The target was a Mov34/MPN/PAD-1 family protein from Bacillaceae, possibly a single domain of it, and the binder was a nanobody of 115 residues.

Target sequence: MRNNKLTLIQVAHDELLEHCRSELPYEACGIVSGVNNTVISVWKLKNEIKSEKRYFVSKETVQQIFSEISCKGEDVLGIYHSHPKTSPVPSKFDLMNHPYQQVKMIIVSLKRKEPVIKCYEIVNQKFLETTLIVN

Starting nanobody: QVQLQESGGGLVQAGGSLRLSCAVSGIDISDYVMYWYRQAPGKQRELVAIIFDDGDTYYADSAKGRFTISRDNTKNTVYLQMDNLKPEDTAVYYCNAKAYYNDYWGQGTQVTVSS

Predicted structure:
């Protein structure tokens, strides 16, 4: 089955947004997991750099969270970060920093009063917007 | 084949300075984010400094004001200038290059700061 969409349950969507807002003015980041392309868990990560433009999380931290997700019986579905002041379009750094092709990139733009969330598939250093559904 | 080779470590008295170099072959560092990490005995590896592909920098709190990361893209080399060294800076220092799904590490250079 083509993996053209990602669904977030309302609780996960709200938790993700609240985390991104709580880290302002800095970029927030985290991992989302679930089953059958439906996100049911949000794993908030500490951005190891205090930057309004970039995030960084060590490979060891990511691997530990991936292990915890697997133990919970879920799949890693996406990695999210926020853009406090820019549109929800991946930067060159976002593409360079994205850890796996099979994992969606989710960007929350807080540039405007109303947040904008976009979801992307990352293939060969390119991005393609995919459908994001909140249920 | 990609190789990152650190040099410039050694033994230095507290308050002294060292300059680490990371000579890189097999990739063009201008396309990479370059990192310095360190690992003291019995501790986890920790981030020290980052120089991004656009030249912007970041420093861990322990390094701010004392360490300076820089790069020379024409020599394909990254540097870490370490000033006012303290015994707690004693560690193996590692150079790391990361872009997309590529993650390359050097073998490390020992820095020992005596009191």
């Amino acid at each position: 089955m083509r993996n053209n969409k990602l669904t977030l349950i309302q609780v996960a969507h709200d938790e993700l947004l609240e985390h991104c807002r709580s880290e302002l003015p800095y970029e927030a980041c985290g991992i989302v997991s679930g089953v059958n392309n439906t996100v049911i868990s949000v794993w908030k990560l500490k951005n190891e750099i205090k930057s309004e433009k970039r995030y960084f999380v060590s490979k060891e931290t990511v691997q530990q969270i991936f292990s915890e997700i697997s133990c919970k019986g879920e799949d890693v579905l996406g990695i999210y970060h926020s853009h406090p002041k820019t549109s929800p379009v991946p930067s060159k750094f976002d593409l360079m920093n994205h850890p796996y092709q099979q994992v969606k990139m989710i960007i929350v733009s807080l540039k405007r009063k109303e947040p904008v969330i976009k979801c992307y598939e990352i293939v060969n250093q390119k991005f393609l917007e995919t459908t994001l559904i909140v249920n | 084949q990609v190789q990152l080779q650190e040099s410039g470590g050694g033994l230095v008295q507290a308050g002294g300075s060292l300059r680490l170099s990371c000579a890189v072959s097999g990739i063009d560092i201008s396309d990479y984010v370059m990192y310095w990490y360190r690992q003291a005995p019995g501790k986890q590896r920790e981030l020290v400094a980052i120089i991004f592909d656009d030249g912007d920098t970041y420093y861990a709190d322990s390094a701010k004001g004392r360490f300076t990361i820089s790069r020379d893209n024409t020599k394909n080399t990254v540097y870490l200038q370490m000033d006012n060294l303290k015994p707690e800076d004693t560690a193996v220092y590692y150079c790391n290059a990361k872009a997309y799904y590529n993650d390359y590490w050097g073998q490390g250079t020992q820095v020992t700061v005596s009191s």

The site combined helices and loops, with nonpolar target residues such as Ile49, Phe56, Phe93 and Met96 alongside the positively charged Arg54, Lys59 and Lys92. The nanobody met it with all three binding loops (CDR1 to CDR3) and part of its framework. Residues are numbered sequentially along each chain, not by an antibody scheme. All structures and binding effects described here were computed, and none was measured.

The first mutant changed phenylalanine 52 to tyrosine in CDR2, where the original ring lay against target Arg54 and Phe93. Applied to the starting design, the mutation was predicted to disfavor binding and was dropped. The mutant could not be placed reliably on the target, so it is only an inference that the added hydroxyl lacked room or a hydrogen-bonding partner.

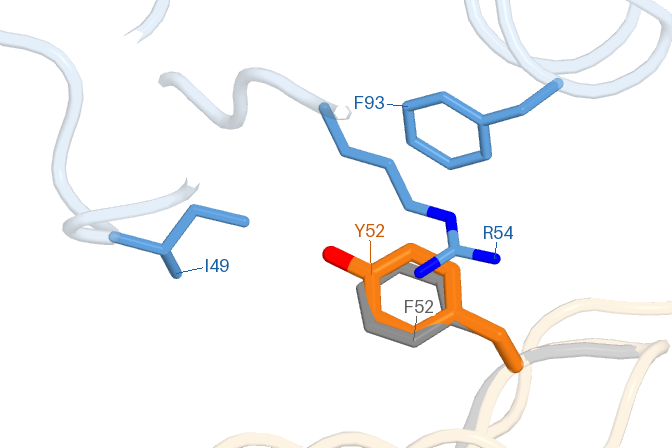
Phenylalanine 52 to tyrosine, overlaid on the earlier pose, with the old side chain gray, the new one orange, and target Ile49, Arg54 and Phe93 blue. Throughout, dashed lines are the polar contacts of just the one model drawn; the text goes by what most predictions agree on, which may be fewer bonds.

In CDR3, tyrosine 100 to glycine replaced a residue that touched target Leu95, Met96 and Gln125 and shared a backbone hydrogen bond with Met96. This mutant was modelled as probably looser than the starting design, and its position was uncertain. Glycine removes the ring and makes the backbone more flexible, and either could have been costly.

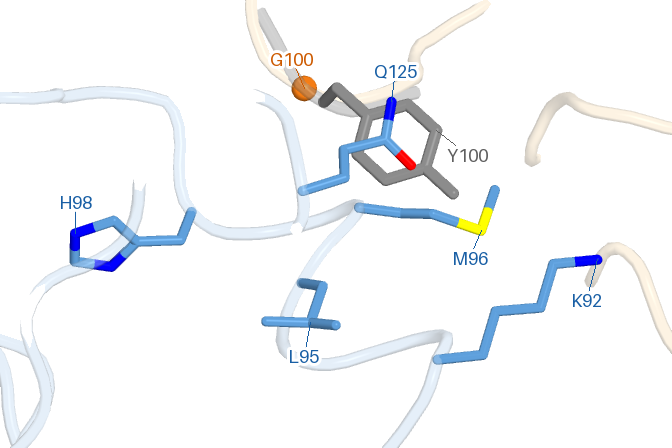
Tyrosine 100 to glycine, near target Leu95, Met96 and Gln125.

A double mutant combined aspartate 56 to leucine with tyrosine 100 to valine. Binder Asp56, in CDR2, had formed a salt bridge with target Arg54, while the tyrosine had covered the patch around target Met96. The predicted grip was looser than before, and no dependable structure emerged. The lost charge, the lost ring or both may have been responsible.

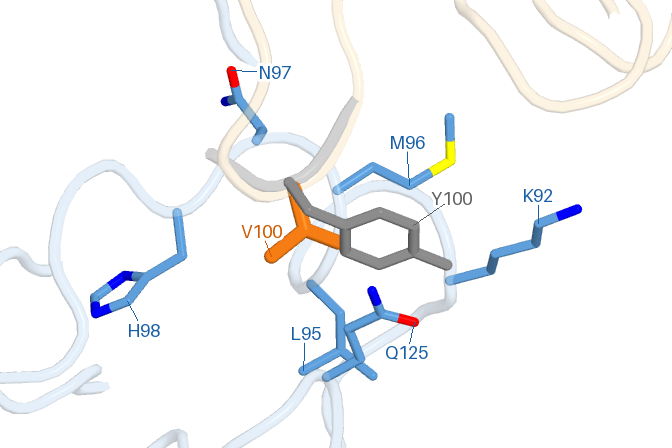
Tyrosine 100 to valine, overlaid on the earlier pose beside target Leu95, Met96 and Gln125.

Tyrosine 101 to methionine was paired with aspartate 103 to asparagine, both in CDR3. The tyrosine had rested on the target's Pro99, Tyr100 and Gln101, and the aspartate had formed a salt bridge with target Lys59. With both mutations in place, the binder was expected to underperform the starting design. Its placement was unresolved, and although neutralizing the aspartate was a plausible cost, the two effects could not be separated.

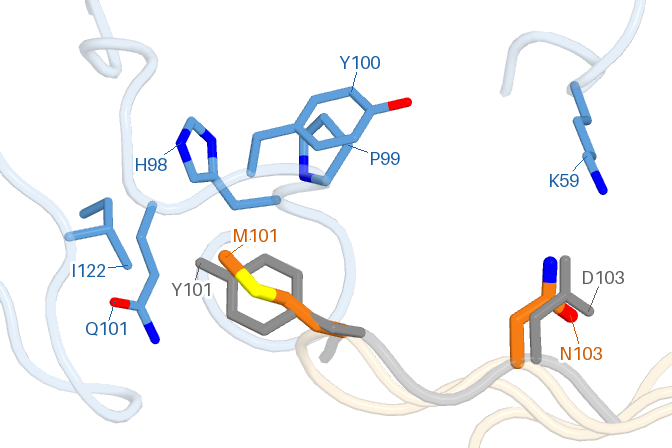
Tyrosine 101 to methionine and aspartate 103 to asparagine, with target Lys59, Pro99, Tyr100 and Gln101.

Lysine 98 to arginine altered a CDR3 residue that only grazed target Phe56 and Met96. The mutation was computed to favor binding, and this mutant became the best design so far. Arginine kept the positive charge and the same marginal contacts, which therefore did not explain the gain.

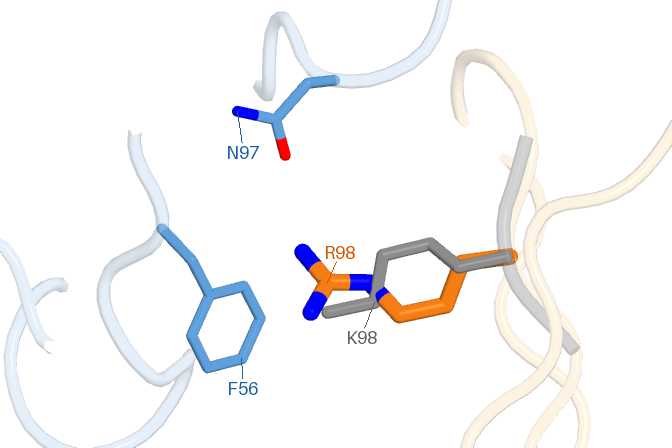
Lysine 98 to arginine, near target Phe56 and Asn97.

On that background, tyrosine 101 to threonine replaced a residue that lay along target Pro99, Tyr100 and Gln101 and hydrogen-bonded to the Gln101 backbone. The prediction was that it probably bound more tightly than the best design so far, and it was kept. Threonine touched only target Pro99. A small, branched side chain may have suited the loop's shape, but the reduced contacts gave no explanation themselves.

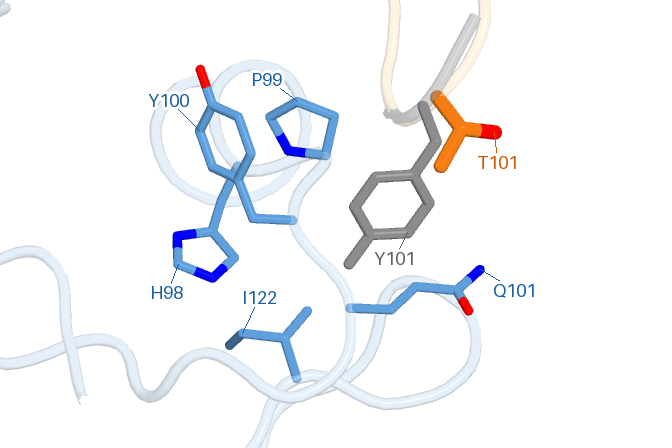
Tyrosine 101 to threonine, beside target Pro99, Tyr100 and Gln101.

Alanine 99 to glycine removed a methyl group from a CDR3 residue in faint contact with target Met96. The modelled grip was far looser than before, and alanine stayed. No trustworthy arrangement of the complex was found. Since alanine touched so little, its likely role was to restrain the loop next to binder Tyr100.

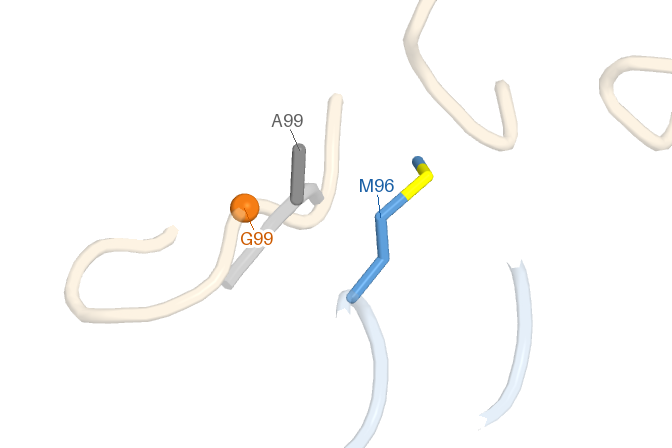
Alanine 99 to glycine, next to target Met96.

Phenylalanine 52 to tyrosine was then made in the binder carrying Arg98 and Thr101, where the ring still met target Arg54 and Phe93. With tyrosine in place, the binder was predicted to fall far short of the best design so far. Its position was again uncertain, and the CDR3 changes had apparently made the hydroxyl no easier to accommodate.

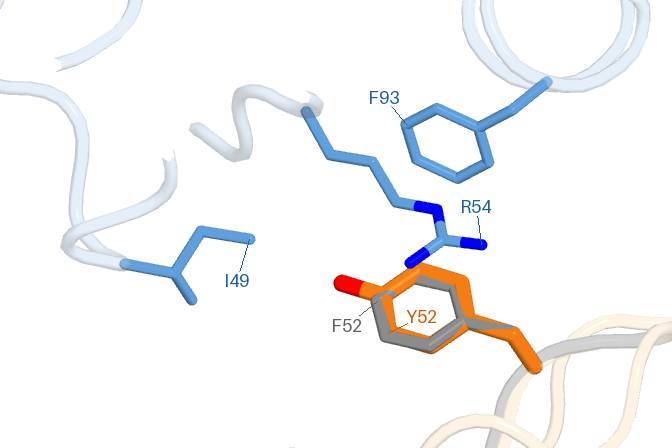
Phenylalanine 52 to tyrosine, superimposed on the earlier pose with target Ile49, Arg54 and Phe93.

Two CDR1 mutations came together, aspartate 28 to threonine and valine 33 to isoleucine. The aspartate had made no lasting contact with the target, whereas the valine had touched target Phe93. The pair was computed to favor binding, and both were carried forward. Binder Thr28 also lacked a steady partner, but Ile33 reached target Met96 as well as Phe93. Its extra carbon plausibly improved nonpolar packing, though neither mutation was tested alone.

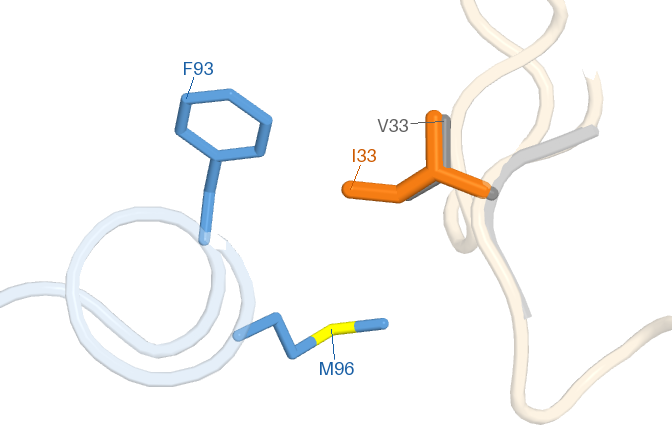
Valine 33 to isoleucine, with target Phe93 and Met96.

Tyrosine 100 to asparagine put a short amide where the binder's ring had met target Leu95, Met96 and Gln125. The mutant was modelled as probably much looser than the best design so far and was set aside. Asparagine kept the contact and backbone hydrogen bond with target Met96, and added hydrogen bonds to Gln125 and the backbones of Leu95 and His98. Binder Asp53 also gained packing against target Lys92. Hydrogen bonds at an interface largely replace bonds to water, which may be why they did not make up for the ring.

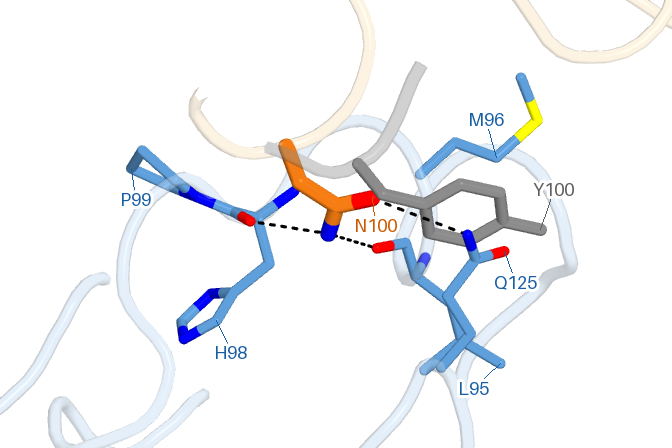
Tyrosine 100 to asparagine, among target Leu95, Met96, His98 and Gln125.

In CDR2, tyrosine 58 to tryptophan replaced a residue that leaned on target Ile49 and hydrogen-bonded to the backbone of target Glu48. The predicted grip was tighter than before, and the mutation was retained. Tryptophan lost the hydrogen bond but stayed against Ile49, suggesting that a broader ring on this aliphatic side chain was worth more than the polar link.

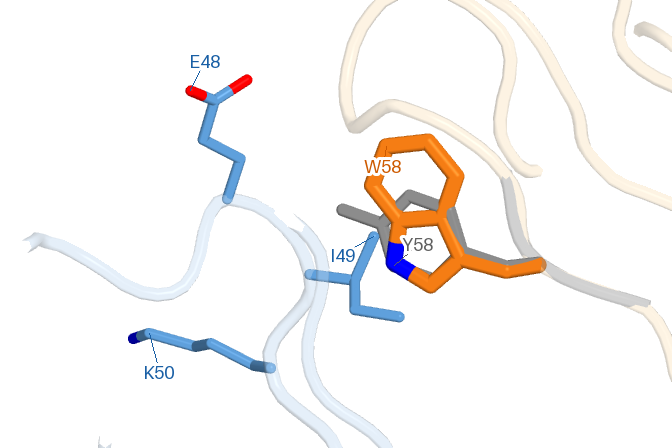
Tyrosine 58 to tryptophan, beside target Glu48, Ile49 and Lys50.

With binder Trp58 now present, phenylalanine 52 to tyrosine again altered the ring lying against target Arg54 and Phe93. The mutant was expected to underperform the best design so far by a wide margin, and it had no well-defined bound position. Losses on three backgrounds suggested that the difficulty was local to the hydroxyl.

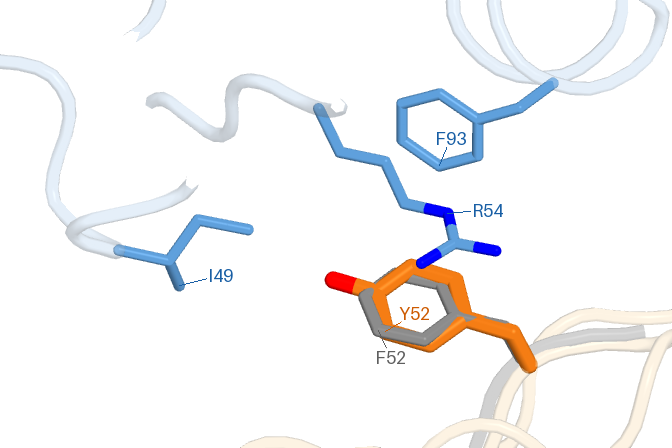
Phenylalanine 52 to tyrosine, laid over the earlier pose near target Ile49, Arg54 and Phe93.

Another mutant joined tryptophan 58 to tyrosine, at the contact with target Ile49, with tyrosine 100 to phenylalanine, at target Leu95, Met96 and Gln125. Together they were predicted to disfavor binding, and neither was kept. Binder Tyr58 regained its hydrogen bond to the target Glu48 backbone, and Phe100 reproduced the tyrosine's contacts. Undoing the earlier gain at position 58 could account for the loss, so the value of the hydroxyl at position 100 remained unknown.

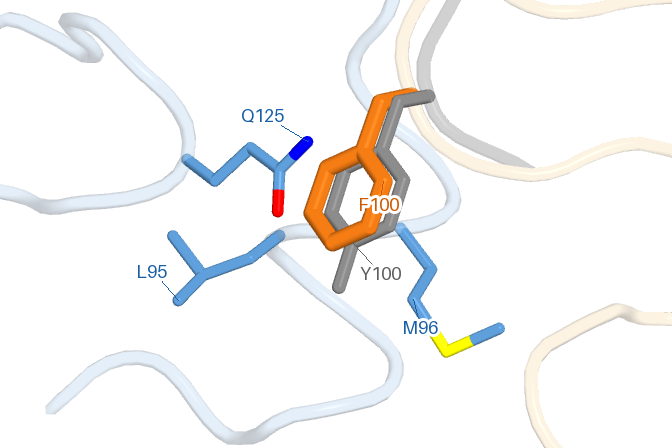
Tyrosine 100 to phenylalanine, with target Leu95, Met96 and Gln125.

Phenylalanine 52 to alanine left a methyl group in place of the ring that contacted target Arg54 and Phe93. Computed binding was probably far looser than in the best design so far. Alanine still touched Phe93 but no longer reached Arg54, while binder Ile50 gained a contact with target Phe56. An aromatic face can interact favorably with arginine, and the new contact apparently did not compensate for its removal.

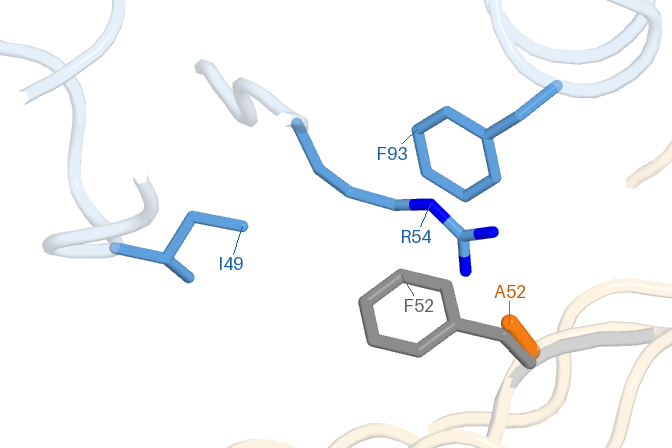
Phenylalanine 52 to alanine, near target Ile49, Arg54 and Phe93.

Tyrosine 100 to aspartate introduced a charge where the binder had covered target Leu95, Met96 and Gln125. The modelled grip was much looser than before, with no reliable structure to inspect. As with asparagine, the ring's surface was gone, and stripping water from a carboxylate beside nonpolar residues probably added a penalty.

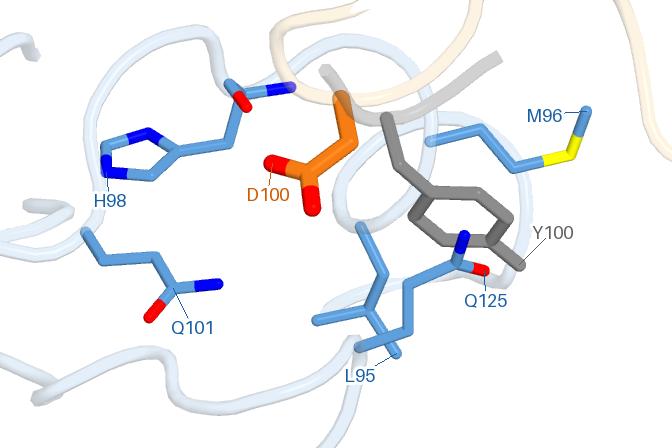
Tyrosine 100 to aspartate, beside target Leu95, Met96, His98 and Gln125.

Phenylalanine 52 to tryptophan enlarged the ring adjoining target Arg54 and Phe93. With it in place, the binder was predicted to fare far worse than the best design so far. Tryptophan kept both contacts and reached target Ile49, but binder Asp56 lost a salt bridge with target Lys53. The extra bulk may have disturbed the neighboring charge pairs.

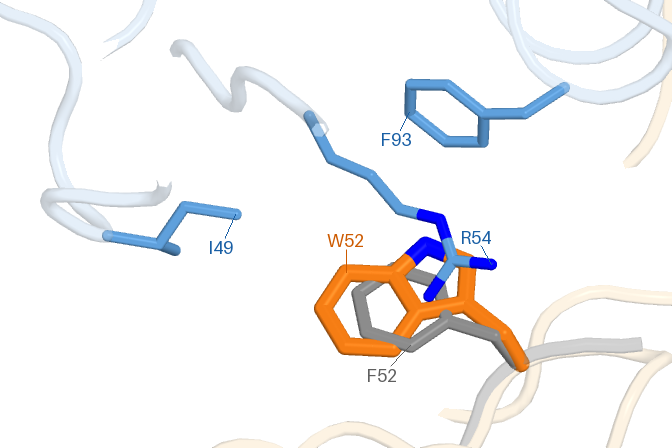
Phenylalanine 52 to tryptophan, among target Ile49, Arg54 and Phe93.

Tryptophan 58 to lysine exchanged the ring on target Ile49 for a flexible, positively charged chain. The mutation was computed to disfavor binding strongly, and the mutant could not be positioned with confidence. Lysine probably covered Ile49 poorly and may have been repelled by this basic stretch of the target.

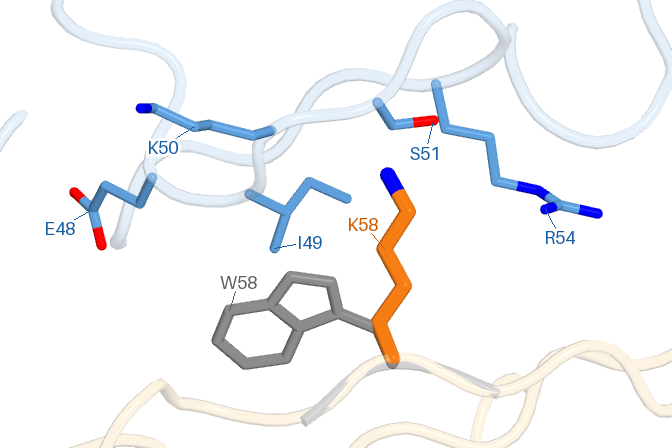
Tryptophan 58 to lysine, overlaid on the earlier pose with target Glu48, Ile49, Lys50 and Arg54.

The best design overall carried aspartate 28 to threonine, valine 33 to isoleucine, tyrosine 58 to tryptophan, lysine 98 to arginine and tyrosine 101 to threonine. It was predicted to bind far better than the starting nanobody, with moderate confidence in the modelled interface.

Final nanobody: QVQLQESGGGLVQAGGSLRLSCAVSGITISDYIMYWYRQAPGKQRELVAIIFDDGDTWYADSAKGRFTISRDNTKNTVYLQMDNLKPEDTAVYYCNARAYTNDYWGQGTQVTVSS

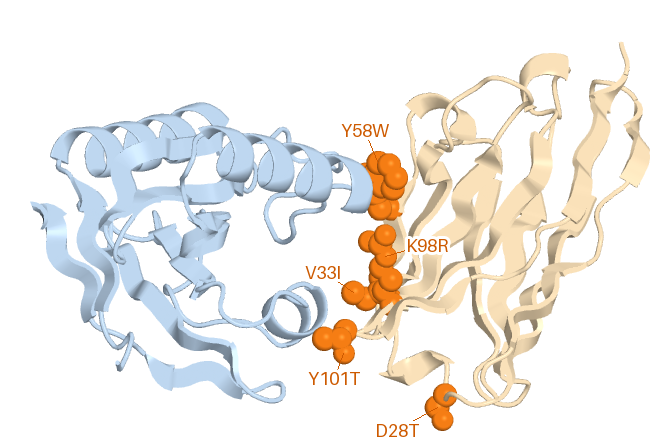
The whole final complex, with the target pale blue, the binder pale orange, and side chains that differ from the start as orange spheres.

The predictions favored a binder with three well-fitted aromatic residues. Position 52 called for phenylalanine against target Arg54 and Phe93, position 58 did best with tryptophan on target Ile49, and position 100 with tyrosine over target Leu95, Met96 and Gln125, although phenylalanine there was never tested alone. In CDR3, arginine was preferred at 98, alanine at 99 and threonine at 101. Isoleucine at 33, touching target Phe93 and Met96, was favored together with threonine at 28.

Around these residues, binder Tyr35 and Leu47 lay against target Phe56, and salt bridges joined binder Asp53 to target Lys92, Asp54 to Arg54, Asp56 to Lys53 and Arg54, Asp103 to Lys59, and framework Arg45 to Glu60. None of these was probed by a single mutation. The predictions argued against shrinking, enlarging or hydroxylating the ring at 52, against lysine at 58, glycine at 99 or 100, and short polar side chains at 100. At positions 58 and 100, aromatic surface appeared to count for more than additional hydrogen bonds.